The target was a DUF4288 domain-containing protein from Pseudomonas, with the sequence: MSVYRYMVVHAPKVDHNEAVEKARAVIHAFVKNRESLIVDEQQQDEDLTRFAIQDTSELNVGCIIVYRNSVMFTLMGEVAEKDSWSMEIDAVDLMEEAFPESRLQ

The starting design was an 80-residue minibinder: ELTLTPEEAIALLRKHGVEVPVDEDTEAEATVIEDEGSDGFFFLVLLLENKKDPSKSRAYVVVFDRVKDKIAFVDPRNLN

Computed backbone of the complex, before any changes:
């Protein structure tokens, strides 16, 4: 079945550029041990940056969207593999490490 | 706490020009994420799941600007 995971933090003590730097660190750490994943970073405008995560065999694994100083990490698509659980745990851990003063939703 | 029903989320997207095809076999779930520091915007994740035809299952990842009353960003995604 379709499995959708999303986690959001708001980082009230950082600006957009700093939130982007933290998000970049999160997503690169997330893909570091997952050789099949590729990150595509695109700044949509002054307040919005997107990091897309793509799989070589499946196009869309998830993304991080940074809007102003809010960050949403999504893991999406149907996940039938054992790795979906570890991906969610890693995403949560990395987001909490990068945004320690924020509550992950 | 801001929430939207799936019907309200679909209506919001359609009001702003986003195609949201729904049939009688579609189950919808909407999640609004707006924390205390969000200044005049929220995230919306709308999930449309169609068990009879998974090629119709979709997700919309949305940033909505409440001040300008417009979609700042929408990322429609096929789930199949």
């Amino acid at each position: 079945m379709s499995v959708y995971r999303y986690m959001v933090v708001h980082a009230p003590k950082v600006d957009h550029n700093e939130a982007v730097e933290k998000a970049r660190a999160v997503i690169h750490a997330f893909v570091k041990n997952r050789e099949s994943l590729i990150v595509d970073e695109q700044q949509q405008d002054e307040d919005l940056t997107r990091f897309a995560i793509q799989d070589t065999s499946e196009l869309n694994v998830g993304c991080i969207i940074v809007y102003r100083n809010s960050v949403m990490f999504t893991l999406m698509g149907e996940v039938a593999e054992k790795d979906s659980w570890s991906m969610e745990i890693d995403a949560v851990d990395l987001m909490e490490e990068a945004f320690p003063e924020s509550r992950l939703q | 706490e801001l929430t939207l029903t799936p019907e309200e989320a679909i209506a919001l997207l359609r009001k702003h020009g986003v195609e949201v095809p729904v049939d009688e076999d579609t189950e919808a779930e909407a999640t609004v994420i707006e924390d205390e520091g969000s200044d005049g915007f929220f995230f919306l994740v709308l999930l449309l799941e169609n068990k009879k035809d998974p090629s119709k299952s979709r997700a919309y990842v949305v940033v909505f600007d409440r001040v300008k009353d417009k979609i700042a960003f929408v990322d429609p995604r096929n789930l199949n």

All structures here were predicted, and all binding outcomes were computed from them rather than measured.

The first mutant was V61M, on the binder's third strand, where valine rested against target Ile65. Computed binding stayed about level. Methionine reached target Tyr4, Cys63 and Thr74 instead, apparently an even trade, and Val61 was kept.

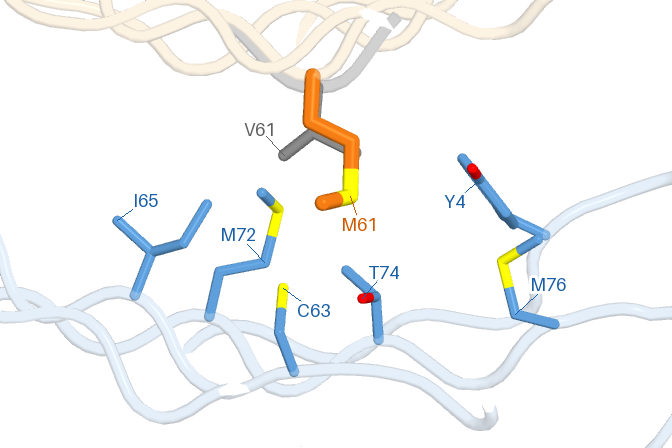
V61M near target Tyr4, Cys63, Ile65 and Thr74, with the old side chain gray, the new one orange and target residues blue. In every panel, a dashed line is a polar contact in that particular model; the text goes by what most predictions agree on, which may be fewer bonds.

Farther along that strand, D65A replaced an aspartate that formed a salt bridge with target Arg68. This mutant was a far poorer predicted binder and was dropped. It could not be placed reliably on the target, so the cause was uncertain, though the site may need a polar side chain.

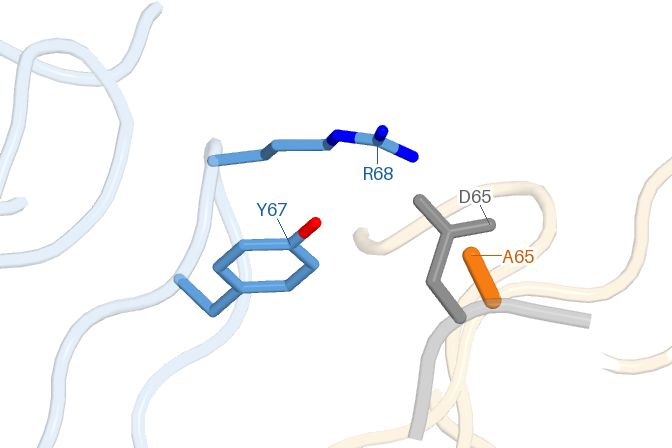
D65A laid onto the earlier design's pose, beside target Tyr67 and Arg68.

On the second strand, V45F enlarged a residue that touched target Met72. The ranking hardly moved, and valine stayed. Phenylalanine added target Tyr6 and Thr74, but the binder shifted and its Val61 left target Ile65, perhaps cancelling the gain.

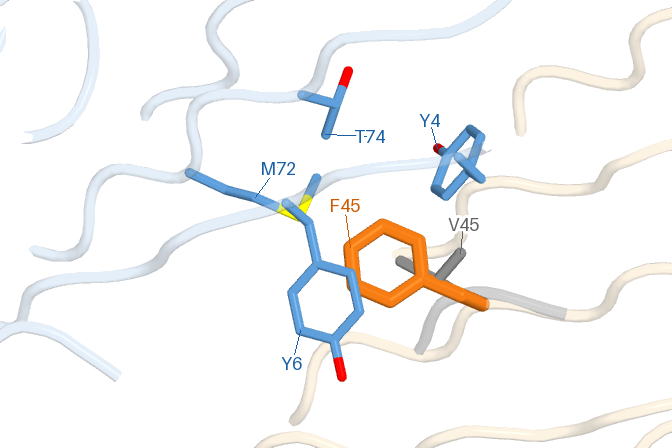
V45F with target Tyr6, Met72 and Thr74.

E29M changed a first-strand glutamate that had no consistent partner on the target. The predicted effect was neutral. Methionine only grazed target Met1, probably burying too little surface to matter, and was not retained.

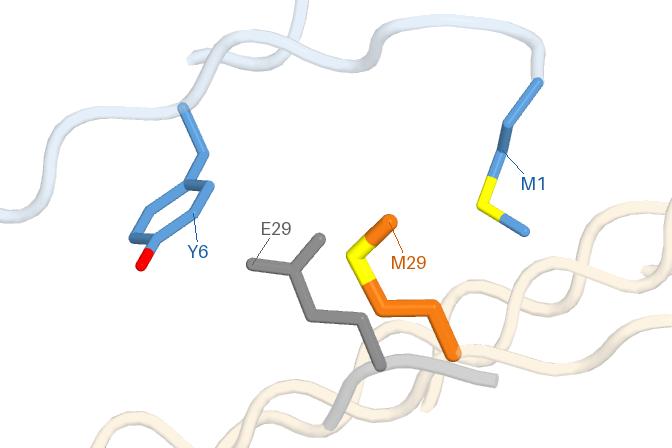
E29M with target Met1 and Tyr6.

E49T shortened a second-strand side chain lying against target Ser2. This mutant ranked alongside the start, which remained the best design so far. Threonine merely brushed target Met1, suggesting that the original contact contributed little.

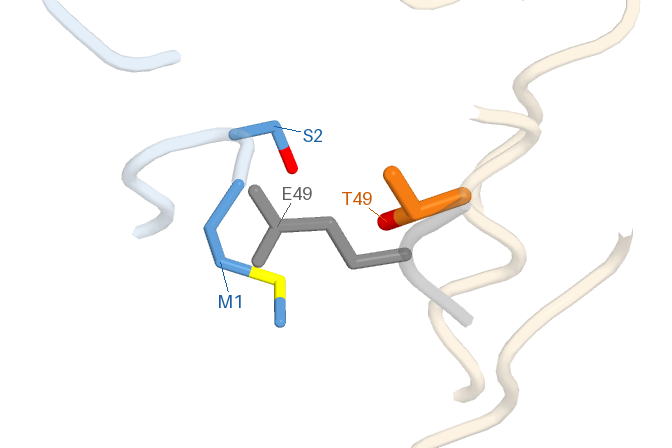
E49T beside target Met1 and Ser2.

V63Y put an aromatic ring on the third strand, where valine sat against target Leu48 and Tyr67. Computed binding went down sharply, and valine was kept. No dependable bound arrangement emerged; a plausible explanation was that tyrosine was too bulky for the space between strand and target.

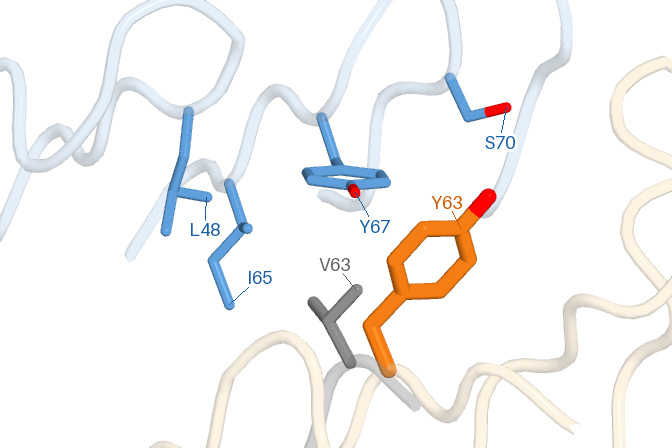
V63Y among target Leu48, Ile65 and Tyr67.

A72F+F73R+P76S altered the fourth strand. Binder Ala72 had touched target Tyr67, binder Phe73 had covered target Gln44, Leu48 and Ile65, and binder Pro76 had no regular partner. Together the mutations left the ranking much as it was, and none was carried forward. The new phenylalanine met target Asp45, Leu48 and Tyr67, while arginine and serine only skimmed target Gln44 and Asn60, respectively. Binder Val74 picked up target Ile65, so neighboring positions may have made up for the lost ring.

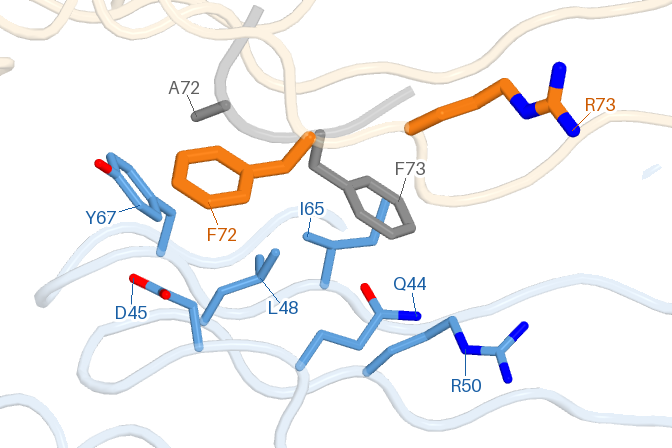
A72F+F73R with target Gln44, Asp45, Leu48, Ile65 and Tyr67.

Also on the fourth strand, R77Y replaced an arginine in faint contact with target Asn60. The mutant ranked higher and became the best design so far. Tyrosine lay against target Asn60 and Met76, where its broad ring probably packed better than a flexible, charged chain. The binder also shifted: its Glu29 paired with target Arg5, and its Ile33 exchanged target Val8 for Met7 and Val9. Binder Thr31 and Asp35 lost packing against target Tyr6 and His10, so the effect was not purely local.

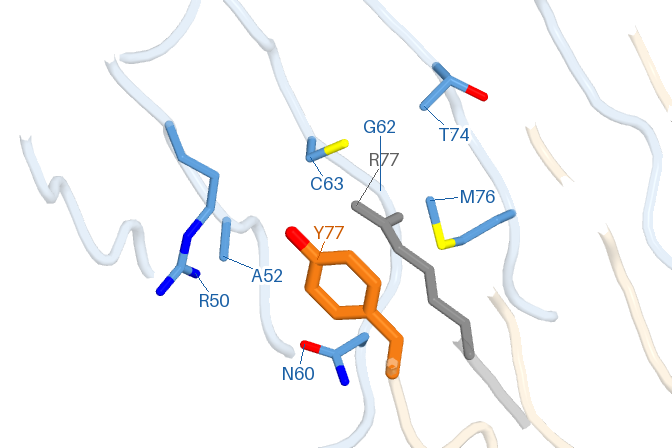
R77Y with target Asn60, Cys63 and Met76.

D75E lengthened a fourth-strand acid that was salt-bridged to target Arg50. Computed binding went up, and Glu75 was carried forward with Tyr77. The same bridge was present afterward, so the contacts did not explain the gain, although the extra methylene may have let the charges meet with less strain.

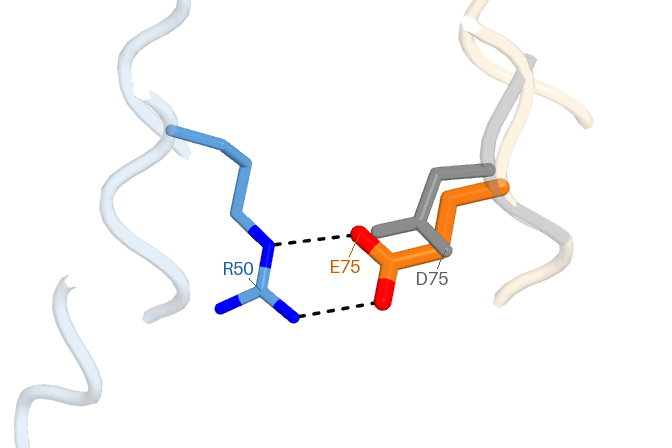
D75E opposite target Arg50.

Y77N exchanged the tyrosine, by then touching target Asn60, Cys63 and Met76, for a small amide. The predicted effect was negative, and tyrosine stayed. Asparagine hydrogen-bonded to target Asn60 and still reached Met76, but not Cys63. Binder Val61 also lost target Ile65, and binder Asn78 lost its backbone hydrogen bond to target Asn60. Aromatic coverage seemed more valuable here than a new polar bond.

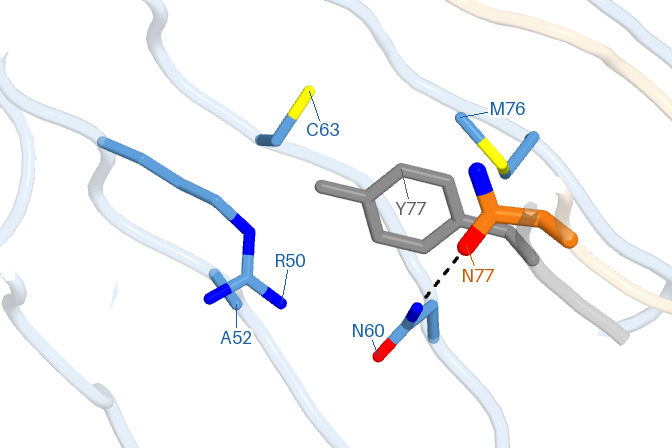
Y77N with target Asn60, Cys63 and Met76.

On the second strand, F41T replaced a ring that spanned target Tyr67, Arg68 and Ser70. The mutation was predicted to destabilize the complex and was set aside. Threonine reached only target Tyr67, and the backbone hydrogen bonds from binder Asp39 and Asn78 to the target disappeared. Binder Lys68 also came close to target Arg68, so charge repulsion may have compounded the reduced packing.

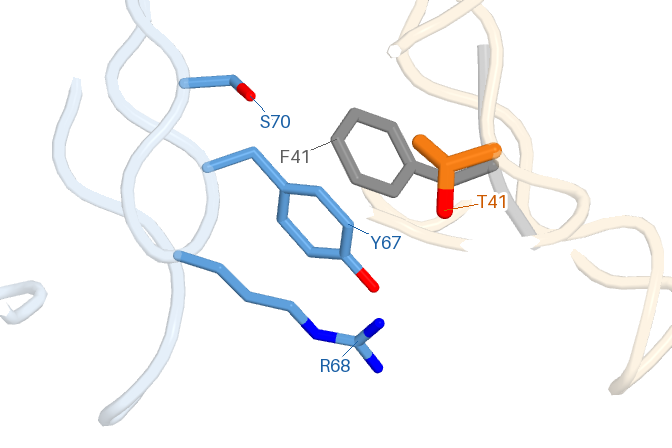
F41T beside target Tyr67, Arg68 and Ser70.

D35P lay in the loop after the first strand, where aspartate touched target Val8 and His10 and hydrogen-bonded to that histidine's backbone. This was a better predicted binder, and it became the best design so far. Proline settled against target Val8 and Ser70. New backbone hydrogen bonds linked binder Glu34 and Glu36 to target Gln105, and binder Gly37 to target His10. Because proline restricts the backbone, it may have held the loop in a shape suited to these bonds. That apparently outweighed binder Phe41 losing target Arg68 and binder Asn78 losing target Asn60.

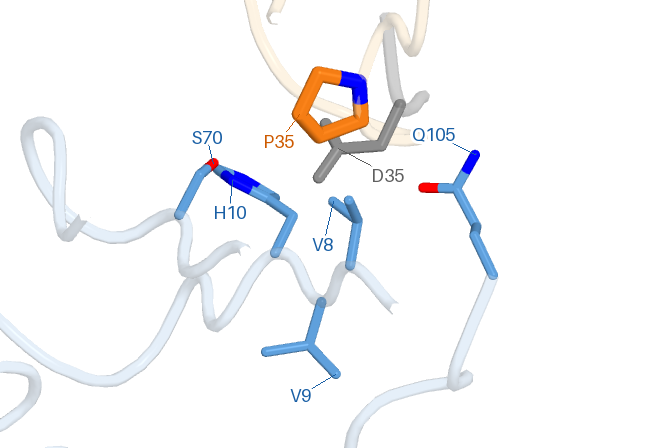
D35P with target Val8, His10, Ser70 and Gln105.

D65N swapped the aspartate paired with target Arg68 for an uncharged residue of similar shape. Computed binding was essentially unchanged, and aspartate remained. Asparagine made only glancing contact with target Tyr67 and Arg68, and binder Leu47 came away from target Tyr4. The salt bridge thus looked dispensable in this design. Size or polarity might explain the contrast with alanine, though alanine was tested in an earlier background.

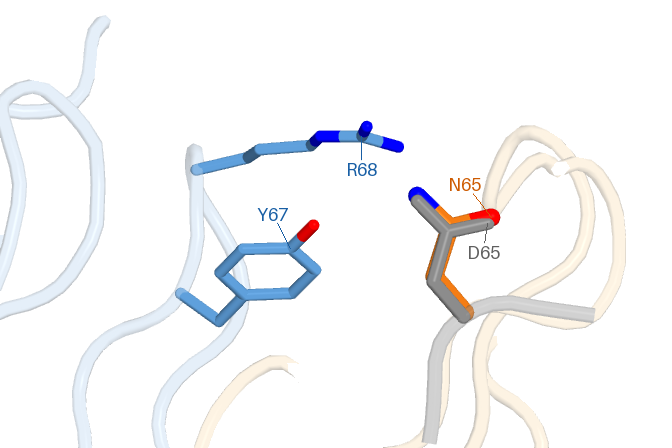
D65N beside target Tyr67 and Arg68.

L47F introduced a ring on the second strand, where leucine contacted target Met1 and Tyr4. The mutant ranked about the same and was not adopted. Phenylalanine found no lasting partner, which suggested that leucine's contacts carried little weight.

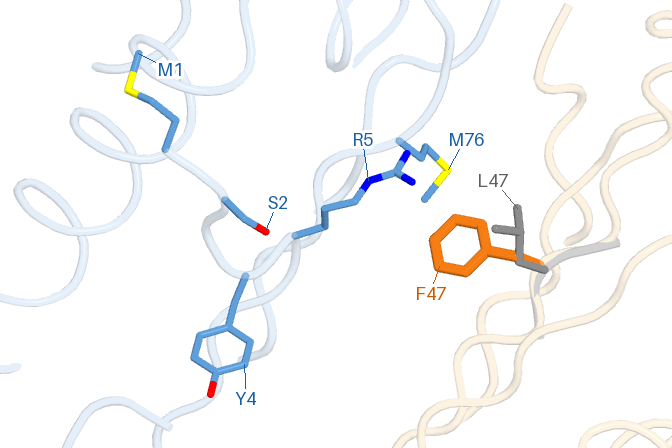
L47F near target Met1 and Tyr4.

L47V instead shortened the same leucine beside target Met1 and Tyr4. The predicted effect was negligible, so leucine stayed. Valine retained target Tyr4 alone, and the position appeared tolerant of different hydrophobic sizes.

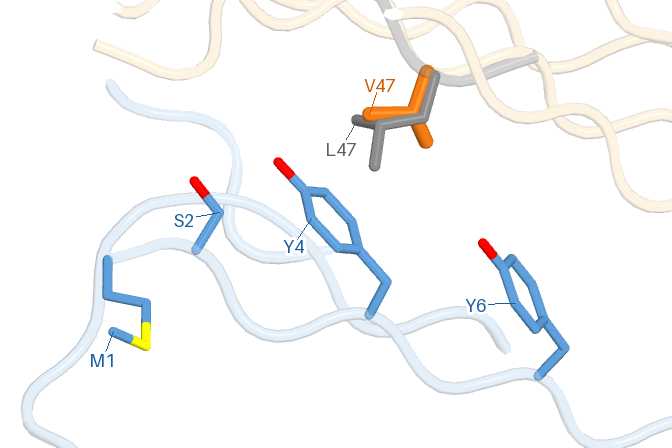
L47V near target Met1, Tyr4 and Tyr6.

F43V+E49Y+V63I spanned the second and third strands. The phenylalanine had contacted target Val8, Ile65, Ser70 and Met72; the glutamate had touched target Met1 and hydrogen-bonded to Ser2; and the valine had met target Leu48 and Tyr67. The mutant ranked far lower and was discarded. Binder Val43 kept only target Met72, binder Ile63 kept only target Tyr67, and the tyrosine made no stable contact. Binder Val61 gained target Tyr4 and Met72, but binder Glu34, Pro35 and Val45 lost interactions. Removing the central ring was a likely cause, although no mutation was isolated.

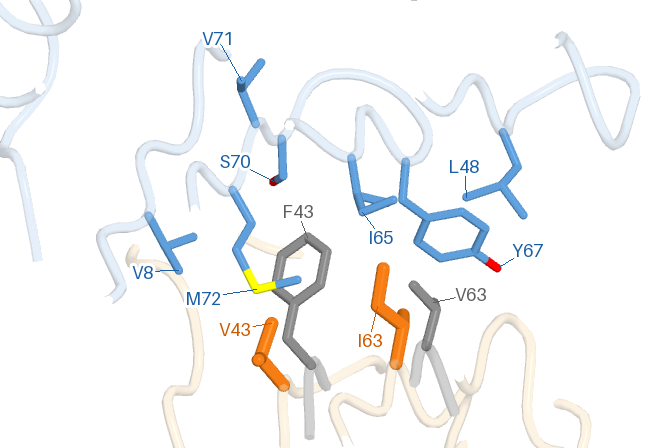
F43V+V63I among target Val8, Leu48, Ile65, Tyr67 and Met72.

F43V+E49Q+P76I changed the same phenylalanine and glutamate, with those same partners, along with a fourth-strand proline that did not steadily engage the target. Computed binding went down steeply, and these mutations were also left behind. Valine again reached only target Met72, while glutamine and isoleucine found no consistent partners. Binder Pro35, Val45 and Leu47 lost packing, despite new contacts from the binder to target Val3, Tyr6 and Tyr67. Having F43V in both mutants strengthened the suspicion that valine left a hydrophobic patch underfilled, without proving it.

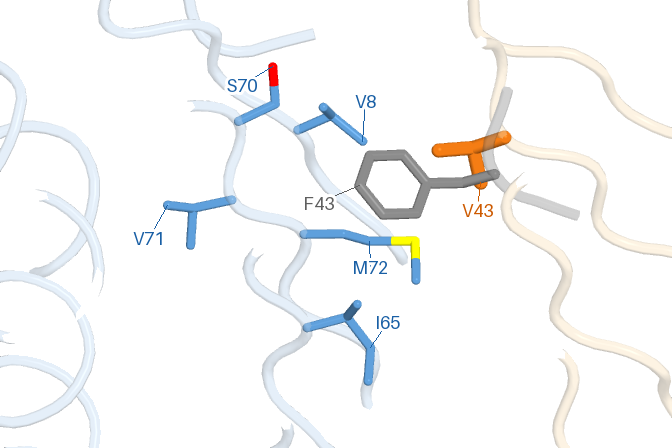
F43V with target Val8, Ile65, Ser70 and Met72.

I33L+E34V+P54I involved a first-strand isoleucine against target Tyr6 and Val8, a loop glutamate whose backbone bonded to target Gln105, and a loop proline with no regular target contact. The combination was predicted to stabilize the complex and was kept. Leucine held the same partners, valine only brushed target Gln105, and the new isoleucine stayed unengaged. Binder Pro35 gained target His10, perhaps through a small loop adjustment, but no single mutation could be credited.

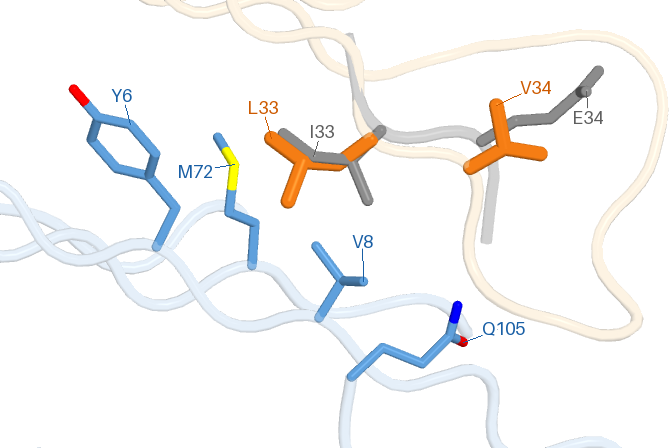
I33L+E34V with target Tyr6, Val8 and Gln105.

The best design overall carried I33L+E34V+D35P+P54I+D75E+R77Y. It was a far better predicted binder than the start, with a confidently modelled interface and this sequence: ELTLTPEEAIALLRKHGVEVPVDEDTEAEATVLVPEGSDGFFFLVLLLENKKDISKSRAYVVVFDRVKDKIAFVEPYNLN

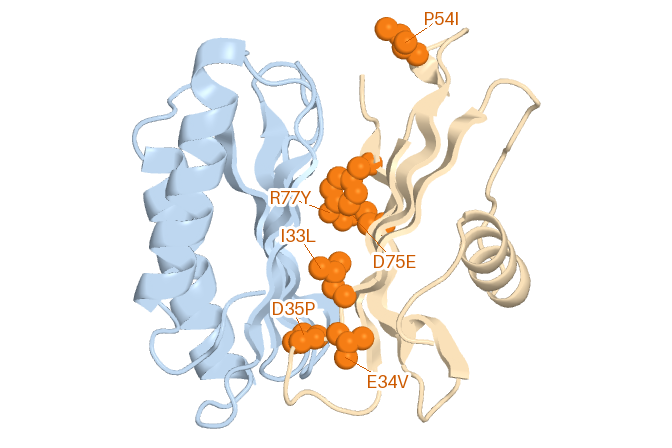
The final complex, with the target pale blue, the binder pale orange and side chains that differ from the start as orange spheres.

Taken together, the predictions favored a largely hydrophobic binder sheet laid against the target's strands. Aromatic residues suited binder position 41, against target Tyr67 and Ser70, and position 77, against target Asn60, Cys63 and Met76. The same probably held for position 43, over target Val8, Ile65 and Met72. A compact valine suited binder position 63, while packing around positions 72 and 73 appeared open to rearrangement.

Around that core, the predictions preferred binder Glu75 facing target Arg50, and binder Pro35 in a loop whose backbone bonded to target His10 and Gln105. Either aspartate or asparagine served at binder position 65. They argued against shrinking the rings at binder positions 41, 77 and probably 43, and against tyrosine at 63 or alanine at 65. Larger side chains at binder positions 45, 47 and 61 brought no computed benefit, even when they touched more of the target.